# A helical minibinder on a mixed surface of a phage integrase domain

How does a small protein hold on to a surface that is greasy in the middle and charged around the edge? It has to cover leucine, alanine and proline, while finding partners for carboxylates and exposed backbone nearby. That was the problem posed by our target, a phage integrase SAM-like domain-containing protein from Vibrionaceae.

The target sequence: MTAKYITKRLRISDRSIERHLSNMEITRLRDERYALELRFHKSRKSGSWYLVDKRSNNGRNGRAKWERLGCWPQLKASALFELLPLKLAQMATQSETTISDWLTFGDCLRWYVEHVSSSKQISTSRRSAVKSVITKHLLPALDDLPLDGVKKHHIKQLVIWPLQEQYELRTVKGYFAILKAAFMQASREELLTHNPMSAMQFAD

The starting binder, 72 residues long: DDDDDAIDLRFRFFAGRLLNALKFVSDDEFDRFLDSKEFDQLVREKFRRFLSSEADLDKMVRRVRRWLRRNR

A model of the two together, with the target as the first chain:
């Protein structure tokens, strides 16, 4: 007899898990209330809890993001459901762009000012120039711009086009280069999971 | 002013994501979570850098809670 790999959809509980343990065809239990799965290990004596973040489906391959919450039966269904709203809220409100607690472009830019100011490898005049550009021109436009979901259009509207009304193209290009440098450095320091500025070019 | 607009943008982003994440949670569990200290702490943790007083943080916690209940 050949085992099948079936996902059973039900209201997961400690009792319903026990009811399905003997059915070797069922390898996963899916709870529609909480976007939650219990995935049995081959032994059927343990399993892993997974939570699906459906918002992580970004239109590229259609992939869902999975968060592992722990092991069954060490973490029983009753205990899991008591903590689940907090886990869902934490997942949804963490930035996907940064490992740190940064939320906005301003957080990264302020970090970069401190990074440059403390670097012995950067000249005093360069440190002053970077600080001046960030404080005077970039932070007023970007301080509250969320790191997640930024498009090139936002950078054009908030930074490039307003500055071009007051400054020559070469000057604005230099300010944009400082913005890119801040995010490149944060990426090198592993403070970002991805660099939101990496695909952006000034000329566009 | 511009600071209030920035706080409103952060509010809409945070609250909208939270509403979507909790859409499958039962009404009883939703209400218990919104009244929990864990919810209070989550909101304060996200907004502490942007709001300087405990009174403003108290207001933000109430604002997020009220909006979530109204838009459930």
């Amino acid at each position: 007899m050949t085992a099948k790999y079936i996902t059973k959809r039900l209201r997961i509980s400690d009792r319903s898990i026990e009811r399905h343990l003997s059915n070797m065809e069922i390898t996963r239990l899916r709870d529609e209330r909480y976007a939650l799965e219990l995935r049995f290990h081959k032994s059927r004596k343990s399993g892993s809890w997974y939570l699906v973040d459906k918002r992580s489906n970004n239109g590229r391959n259609g992939r869902a993001k999975w968060e592992r919450l722990g092991c069954w039966p060490q973490l029983k269904a009753s205990a899991l459901f008591e903590l689940l709203p907090l886990k869902l809220a934490q997942m949804a409100t963490q930035s996907e762009t940064t490992i740190s607690d940064w939320l906005t472009f301003g957080d990264c830019l302020r970090w970069y000012v401190e990074h440059v100011s403390s670097s012995k490898q950067i000249s005093t005049s360069r440190r002053s120039a970077v600080k001046s550009v960030i404080t005077k021109h970039l932070l007023p436009a970007l301080d509250d711009l969320p790191l997640d979901g930024v498009k090139k259009h936002h950078i054009k509207q908030l930074v490039i086009w307003p500055l071009q009304e007051q400054y020559e193209l070469r000057t604005v290009k230099g300010y944009f280069a400082i913005l890119k440098a801040a995010f490149m450095q944060a990426s090198r320091e592993e403070l970002l999971t991805h660099n939101p500025m990496s695909a952006m070019q000034f000329a566009d | 002013d511009d600071d209030d607009d920035a706080i409103d943008l952060r509010f809409r982003f945070f609250a909208g994501r939270l509403l979507n994440a909790l859409k499958f949670v039962s009404d009883d569990e939703f209400d218990r979570f919104l009244d929990s200290k864990e919810f209070d702490q989550l909101v304060r943790e996200k907004f502490r850098r942007f709001l300087s007083s405990e009174a403003d943080l108290d207001k933000m916690v109430r604002r997020v809670r009220r909006w979530l209940r109204r838009n459930r």

Every structure and outcome here came from computer prediction, and nothing was measured at the bench. Each trial made replacements in the best design so far, the incumbent, and was compared with it. Replacements are always in the binder, and the residues they touch are the target's.

## Helix 1 and the central patch

Trial 1 combined R17Y and F33Y. R17 had packed on A92, hydrogen-bonded to its backbone and paired with D148, though it lay near the like-charged R55. F33, in helix 2, had covered P85, L86 and A89. Together, the replacements compromised the predicted affinity. The model could not place the variant with confidence, perhaps because a salt bridge was gone or a hydroxyl faced a nonpolar patch.

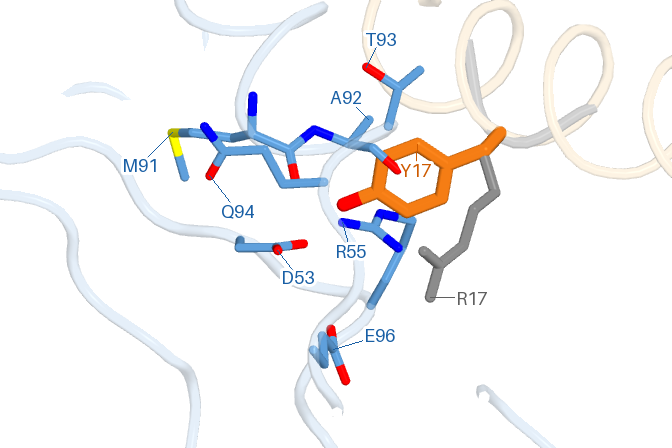
R17Y overlaid on the earlier pose near R55, A92 and E96, with the old side chain gray, the new one orange and target residues blue. Only one of the repeated predictions is pictured each time, with dashes for its possible hydrogen bonds; some don't hold up in repeat predictions, and the text doesn't count them.

Trial 2 made D1H, R10H and R17K. D1 had no lasting contact, R10 lay against D144, and R17 sat between A92, D148 and R55. Computed binding was judged better, and this became the incumbent. H1 stayed free, while H10 hydrogen-bonded to the D144 backbone and packed on P146. K17 kept A92 and the D148 salt bridge, gave up the backbone bond and no longer crowded R55. The histidine's fit and the reduced repulsion were both plausible contributors.

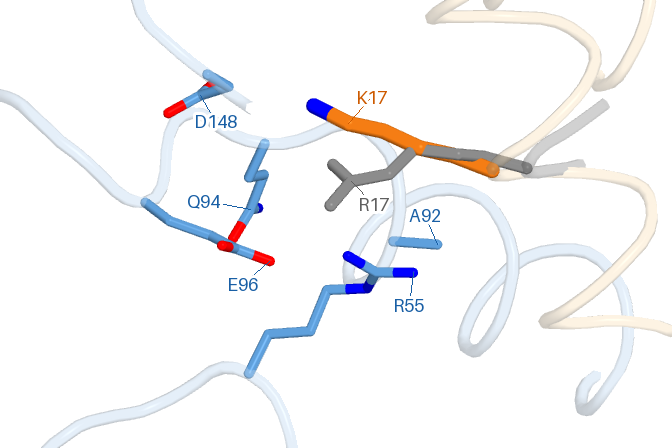
R17K with R55, A92, E96 and D148.

Trial 3 introduced L18R and A21G, where L18 had rested on A89 and T93, and A21 on L88. The binder was expected to grip far more loosely than the incumbent. No reliable pose emerged. A charge at a nonpolar contact is usually costly, and glycine both removes packing and destabilizes a helix.

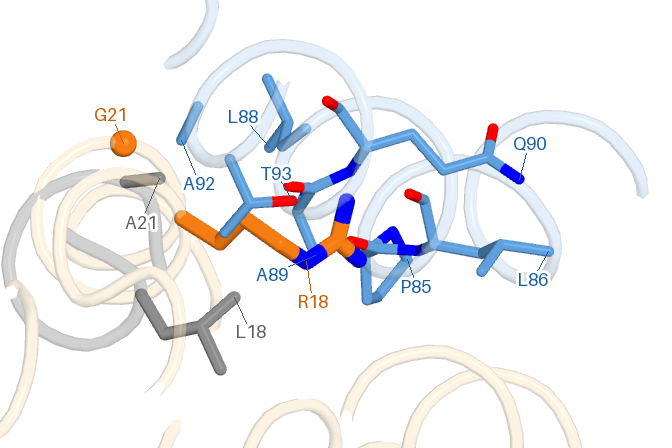
L18R and A21G overlaid on the earlier pose beside L88, A89 and T93.

Trial 4 tried A21I with L42M. A21 had touched L88, and L42, in helix 3, had touched A89 and Q90. Predicted affinity fell sharply, and the placement was uncertain. Isoleucine may have been too bulky for an alanine's space, though methionine could share the blame.

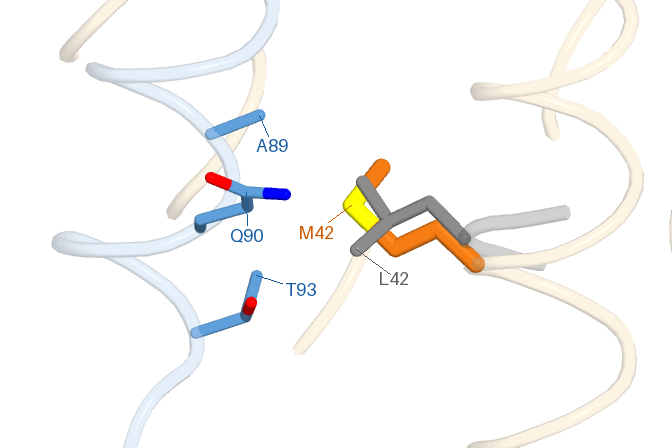
L42M beside A89, Q90 and T93.

## The loop and helix 2

Trial 5 paired L22T with F24L. L22 had packed on P85. F24, in the loop after helix 1, had lain against the target's R33 and Y34, with a backbone hydrogen bond to Y34. Modelled binding was judged far worse, with no trustworthy pose. Threonine probably covered the proline poorly, but the loss of the ring could also have mattered.

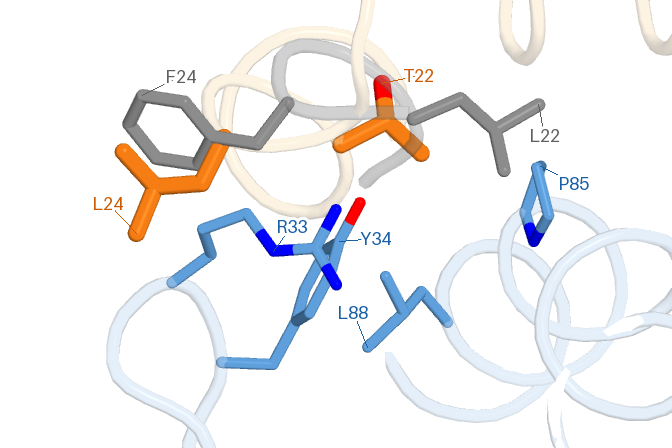
F24L and L22T near the target's R33, Y34, P85 and L88.

Trial 6 made H10W, E29I and F33V. H10 had engaged D144 and P146, E29 had only grazed Y34, F81 and P85, and F33 had spanned P85, L86 and A89. The predicted grip was much looser, and the model settled on no clear arrangement. Tryptophan may have overfilled the histidine's site, while valine would cover less than phenylalanine.

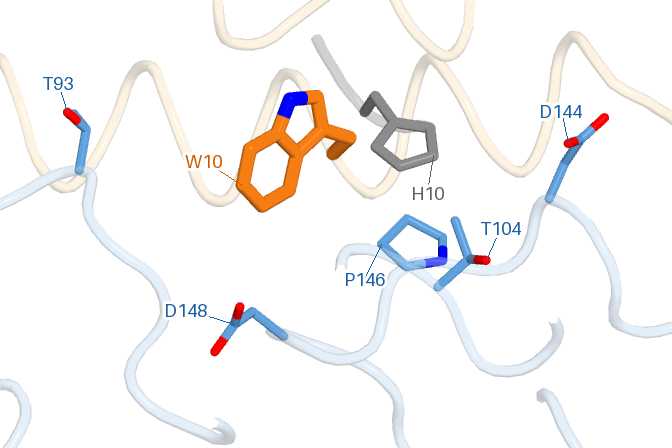
H10W near T104, D144, P146 and D148.

Trial 7 brought H10N, N20E and F33I. H10 and F33 had those same partners, and N20 had no regular one. The expected affinity was compromised, again without a dependable pose. Asparagine can still hydrogen-bond and isoleucine is still greasy, so the missing rings at 10 and 33 were reasonable suspects.

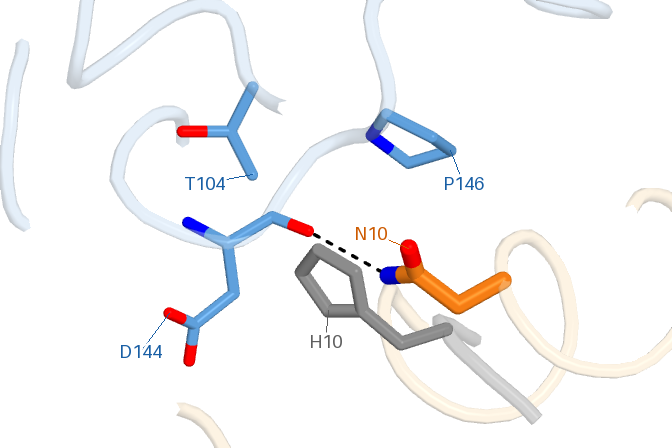
H10N beside T104, D144 and P146.

## Helix 1 along the target's loops

Trial 8 combined F13Y and F24R. F13 had packed on P146, D148, G149 and H154, and F24 on the target's R33 and Y34. Computed binding was judged better, so both were carried forward. Y13 stayed against D148 and G149 and hydrogen-bonded to E96, while R24 bonded to the backbone of the target's R33. Elsewhere, L9 reached H154, K17 paired with E96, and E29 paired with the target's R33. Giving these edge positions polar groups appeared to suit their polar surroundings.

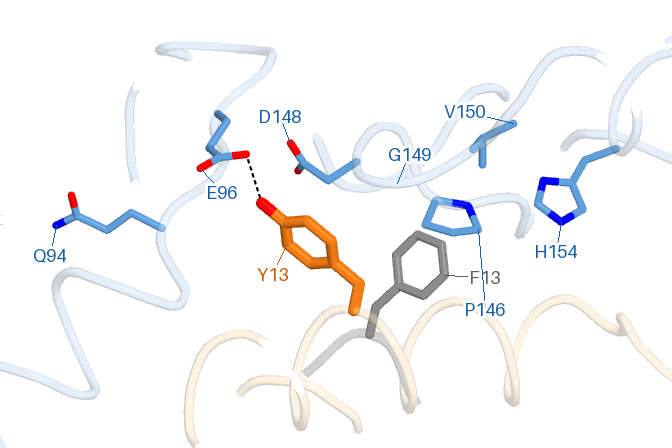
F13Y with E96, P146, D148, G149 and H154.

Trial 9 made L9M, R24T and F33Y. L9 had touched P146 and H154, R24 had its backbone partner, and F33 had its nonpolar patch. The binder was predicted to hold far more loosely. M9 added L145 and Y33 kept the phenylalanine's contacts, but T24 hardly reached the target and the E29 salt bridge disappeared. The weakened loop contact or the cost of burying a hydroxyl might have been responsible.

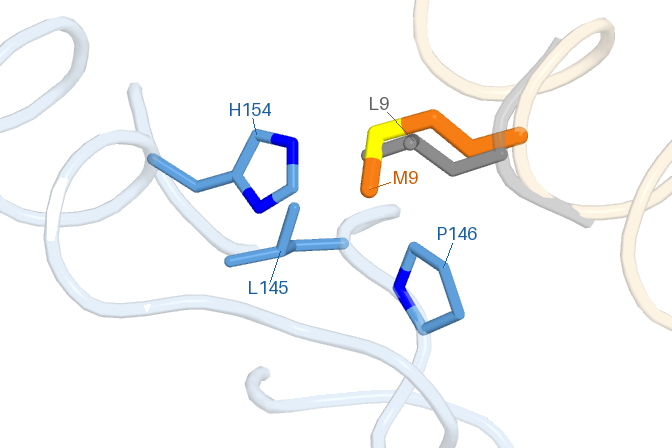
L9M against L145, P146 and H154.

Trial 10 tried L9I and Y13L. L9 had lain on P146 and H154, and Y13 had bonded to E96 and packed on D148 and G149. Modelled affinity was severely compromised. I9 added L145, but L13 only packed on P146 and D148. The K17 and E29 salt bridges went, as did F50's contact with L103. Leucine's inability to hydrogen-bond offered one explanation.

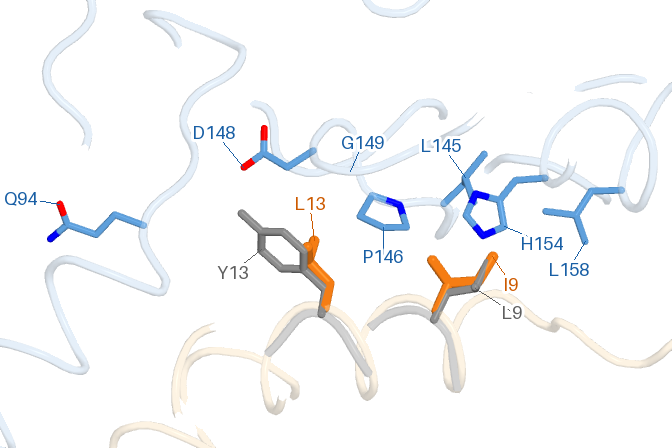
Y13L and L9I near L145, P146, D148 and H154.

Trial 11 introduced A6V and K17I. A6 had touched D144, and K17 had packed on A92 while pairing with E96. Predicted binding was judged far worse, and the pose was unresolved. Isoleucine cannot form a salt bridge, which made position 17 the likelier cause.

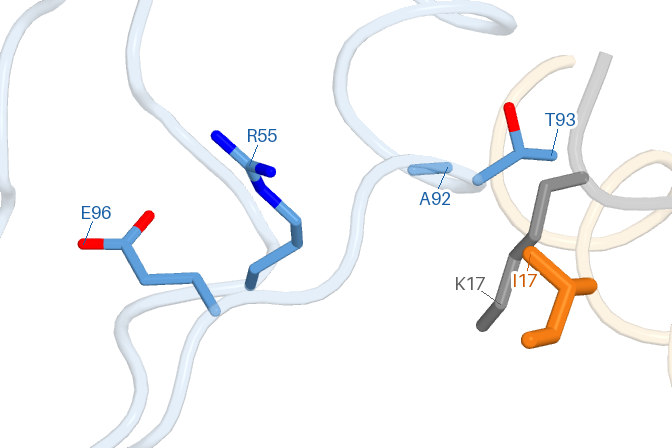
K17I near R55, A92, T93 and E96.

Trial 12 made K17R and E38L. K17 had contacted A92 and E96, and E38 had leaned on L86. The expected grip was looser than the incumbent's. R17 kept both partners and added a bond to the A92 backbone, and L38 still touched L86. However, the binder's D3 approached the like-charged D144, and the E29 salt bridge and L42's contact with A89 were lost. The replaced residues' own contacts did not explain the result.

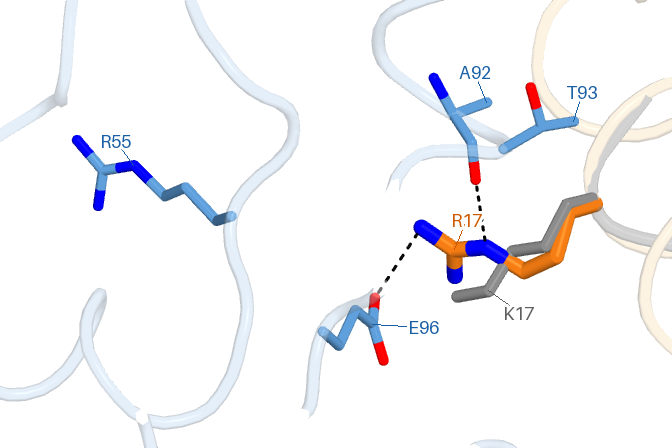
K17R with R55, A92, T93 and E96.

Trial 13 paired H1S with Y13I. H1 had been free, whereas Y13 had engaged E96, D148 and G149. Computed affinity dropped steeply. Neither new residue held a contact, the binder shifted, and A6 and L9 came off the target. With position 1 idle in both designs, the loss of tyrosine was the probable cause.

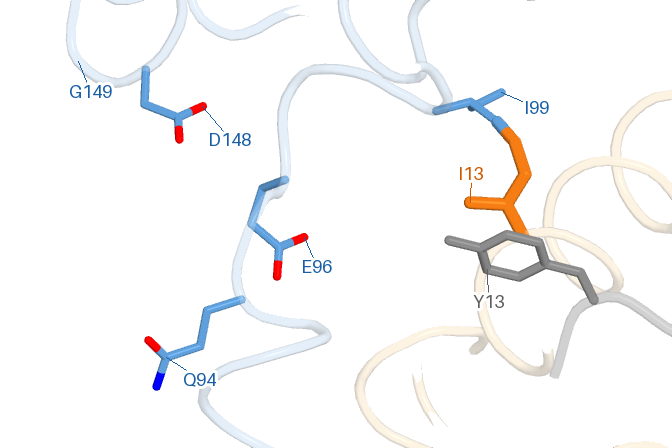
Y13I near Q94, E96, D148 and G149.

## The central patch and its rim

Trial 14 combined L18K and F33G. L18 had covered A89 and T93, and F33 had covered P85, L86 and A89. Modelled binding was judged far worse, and no convincing complex formed. Adding a charge and deleting a ring probably dismantled the nonpolar center.

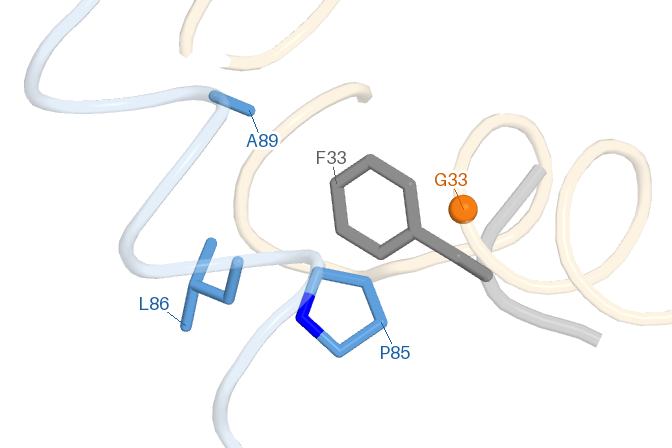
F33G overlaid on the earlier pose beside P85, L86 and A89.

Trial 15 made D4A and R24N. D4 had touched H154, and R24 had bonded to the backbone of the target's R33. The predicted hold was far looser. N24 preserved that bond, but A4 made no contact, and the binder moved, detaching A6 and L9. The start of helix 1 may have needed D4, though the two effects could not be separated.

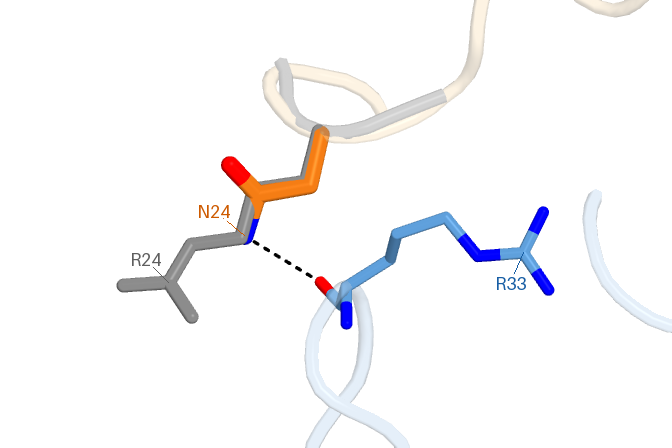
R24N beside the target's R33, with the old binder laid onto the new pose.

Trial 16 tried H1R, Y13F and R24H. H1 had no partner, Y13 had bonded to E96 beside D148 and G149, and R24 had bonded to the target's R33. Expected affinity was heavily compromised. R1 stayed free, F13 touched only P146, and H24 made contacts like those of the original phenylalanine. The pose shifted, L9 left H154, and the K17 and E29 salt bridges broke. This largely reversed trial 8, again suggesting a role for the tyrosine hydroxyl, the arginine or both.

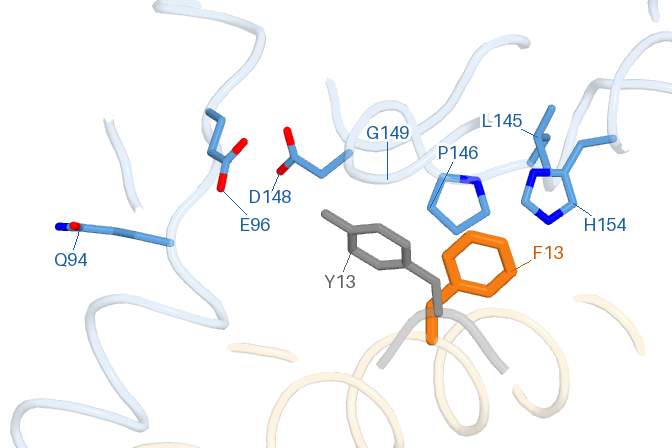
Y13F near E96, P146, D148 and H154.

Trial 17 introduced A6I and E29T. A6 had packed on D144, and E29 had paired with the target's R33. Computed binding was judged better, giving a new incumbent. I6 reached L145 as well as D144, and T29 packed on P85. The binder's R32 paired with E82 and R24 made a backbone bond to Y34, while Y13 left G149. Extra packing may have helped, and the E29 salt bridge was evidently dispensable here.

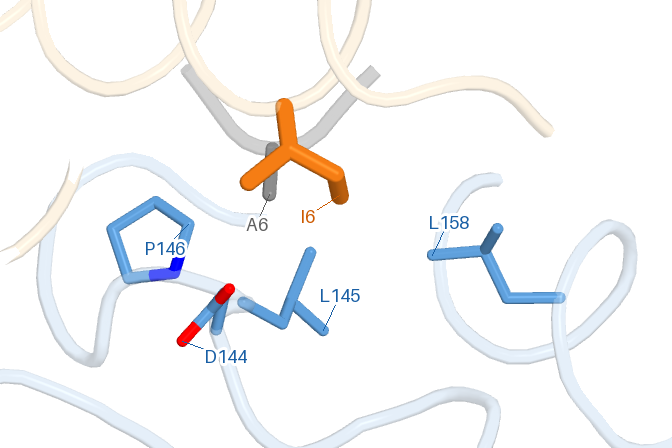
A6I with D144, L145 and P146.

Trial 18 made D2A and K46R. D2 had no persistent contact, and K46 had just brushed L103. The binder was predicted to grip more tightly, and both replacements were kept. A2 packed on D144, R46 packed on L103, and Y13 bonded to the Q94 backbone, although V25 left P85 and L42 left A89. Removing an acid near D144 plausibly eased repulsion, and arginine offered leucine a broader surface.

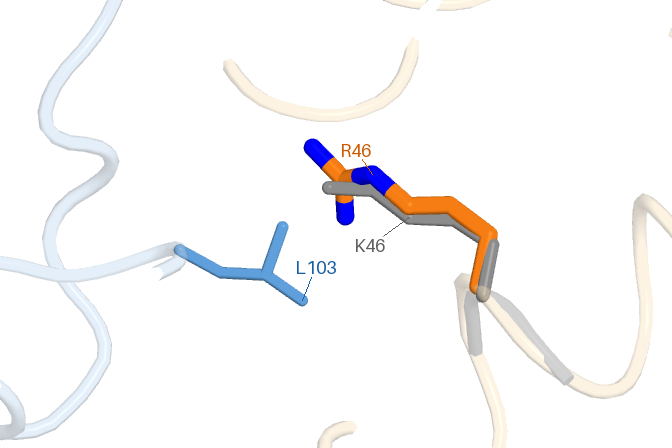
K46R beside L103.

## The whole interface

That last variant was the best overall, with a confidently modelled interface and predicted binding far better than the start's. It carried D1H, D2A, A6I, R10H, F13Y, R17K, F24R, E29T and K46R.

The final sequence: HADDDIIDLHFRYFAGKLLNALKRVSDDTFDRFLDSKEFDQLVRERFRRFLSSEADLDKMVRRVRRWLRRNR

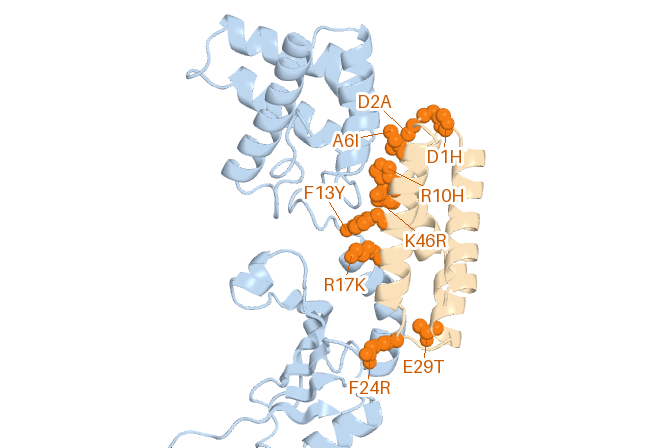
The final complex, with the target pale blue, the binder pale orange and side chains that differ from the start as orange spheres.

So what did this target want? Replacements always came in groups, so each preference remains an inference. At the center, the predictions favored nonpolar cover for the target's helix from P85 to T93, supplied by the binder's F14, L18, L22 and F33, with a small alanine at 21 and T29 alongside.

Along the target's loops, they favored histidine at 10 for the D144 backbone, tyrosine at 13 for Q94 and E96, and lysine at 17 for E96, supported by nonpolar residues at 2, 6 and 9. At the rim, the favored design used arginines: R24 against the target's R33, R32 paired with E82, R46 on L103 beside F50, and R49 paired with D107, albeit near the like-charged R110.

The predictions argued against a charge at 18, any tested substitute for F33 or Y13, an uncharged residue at 17, and probably acids close to D144.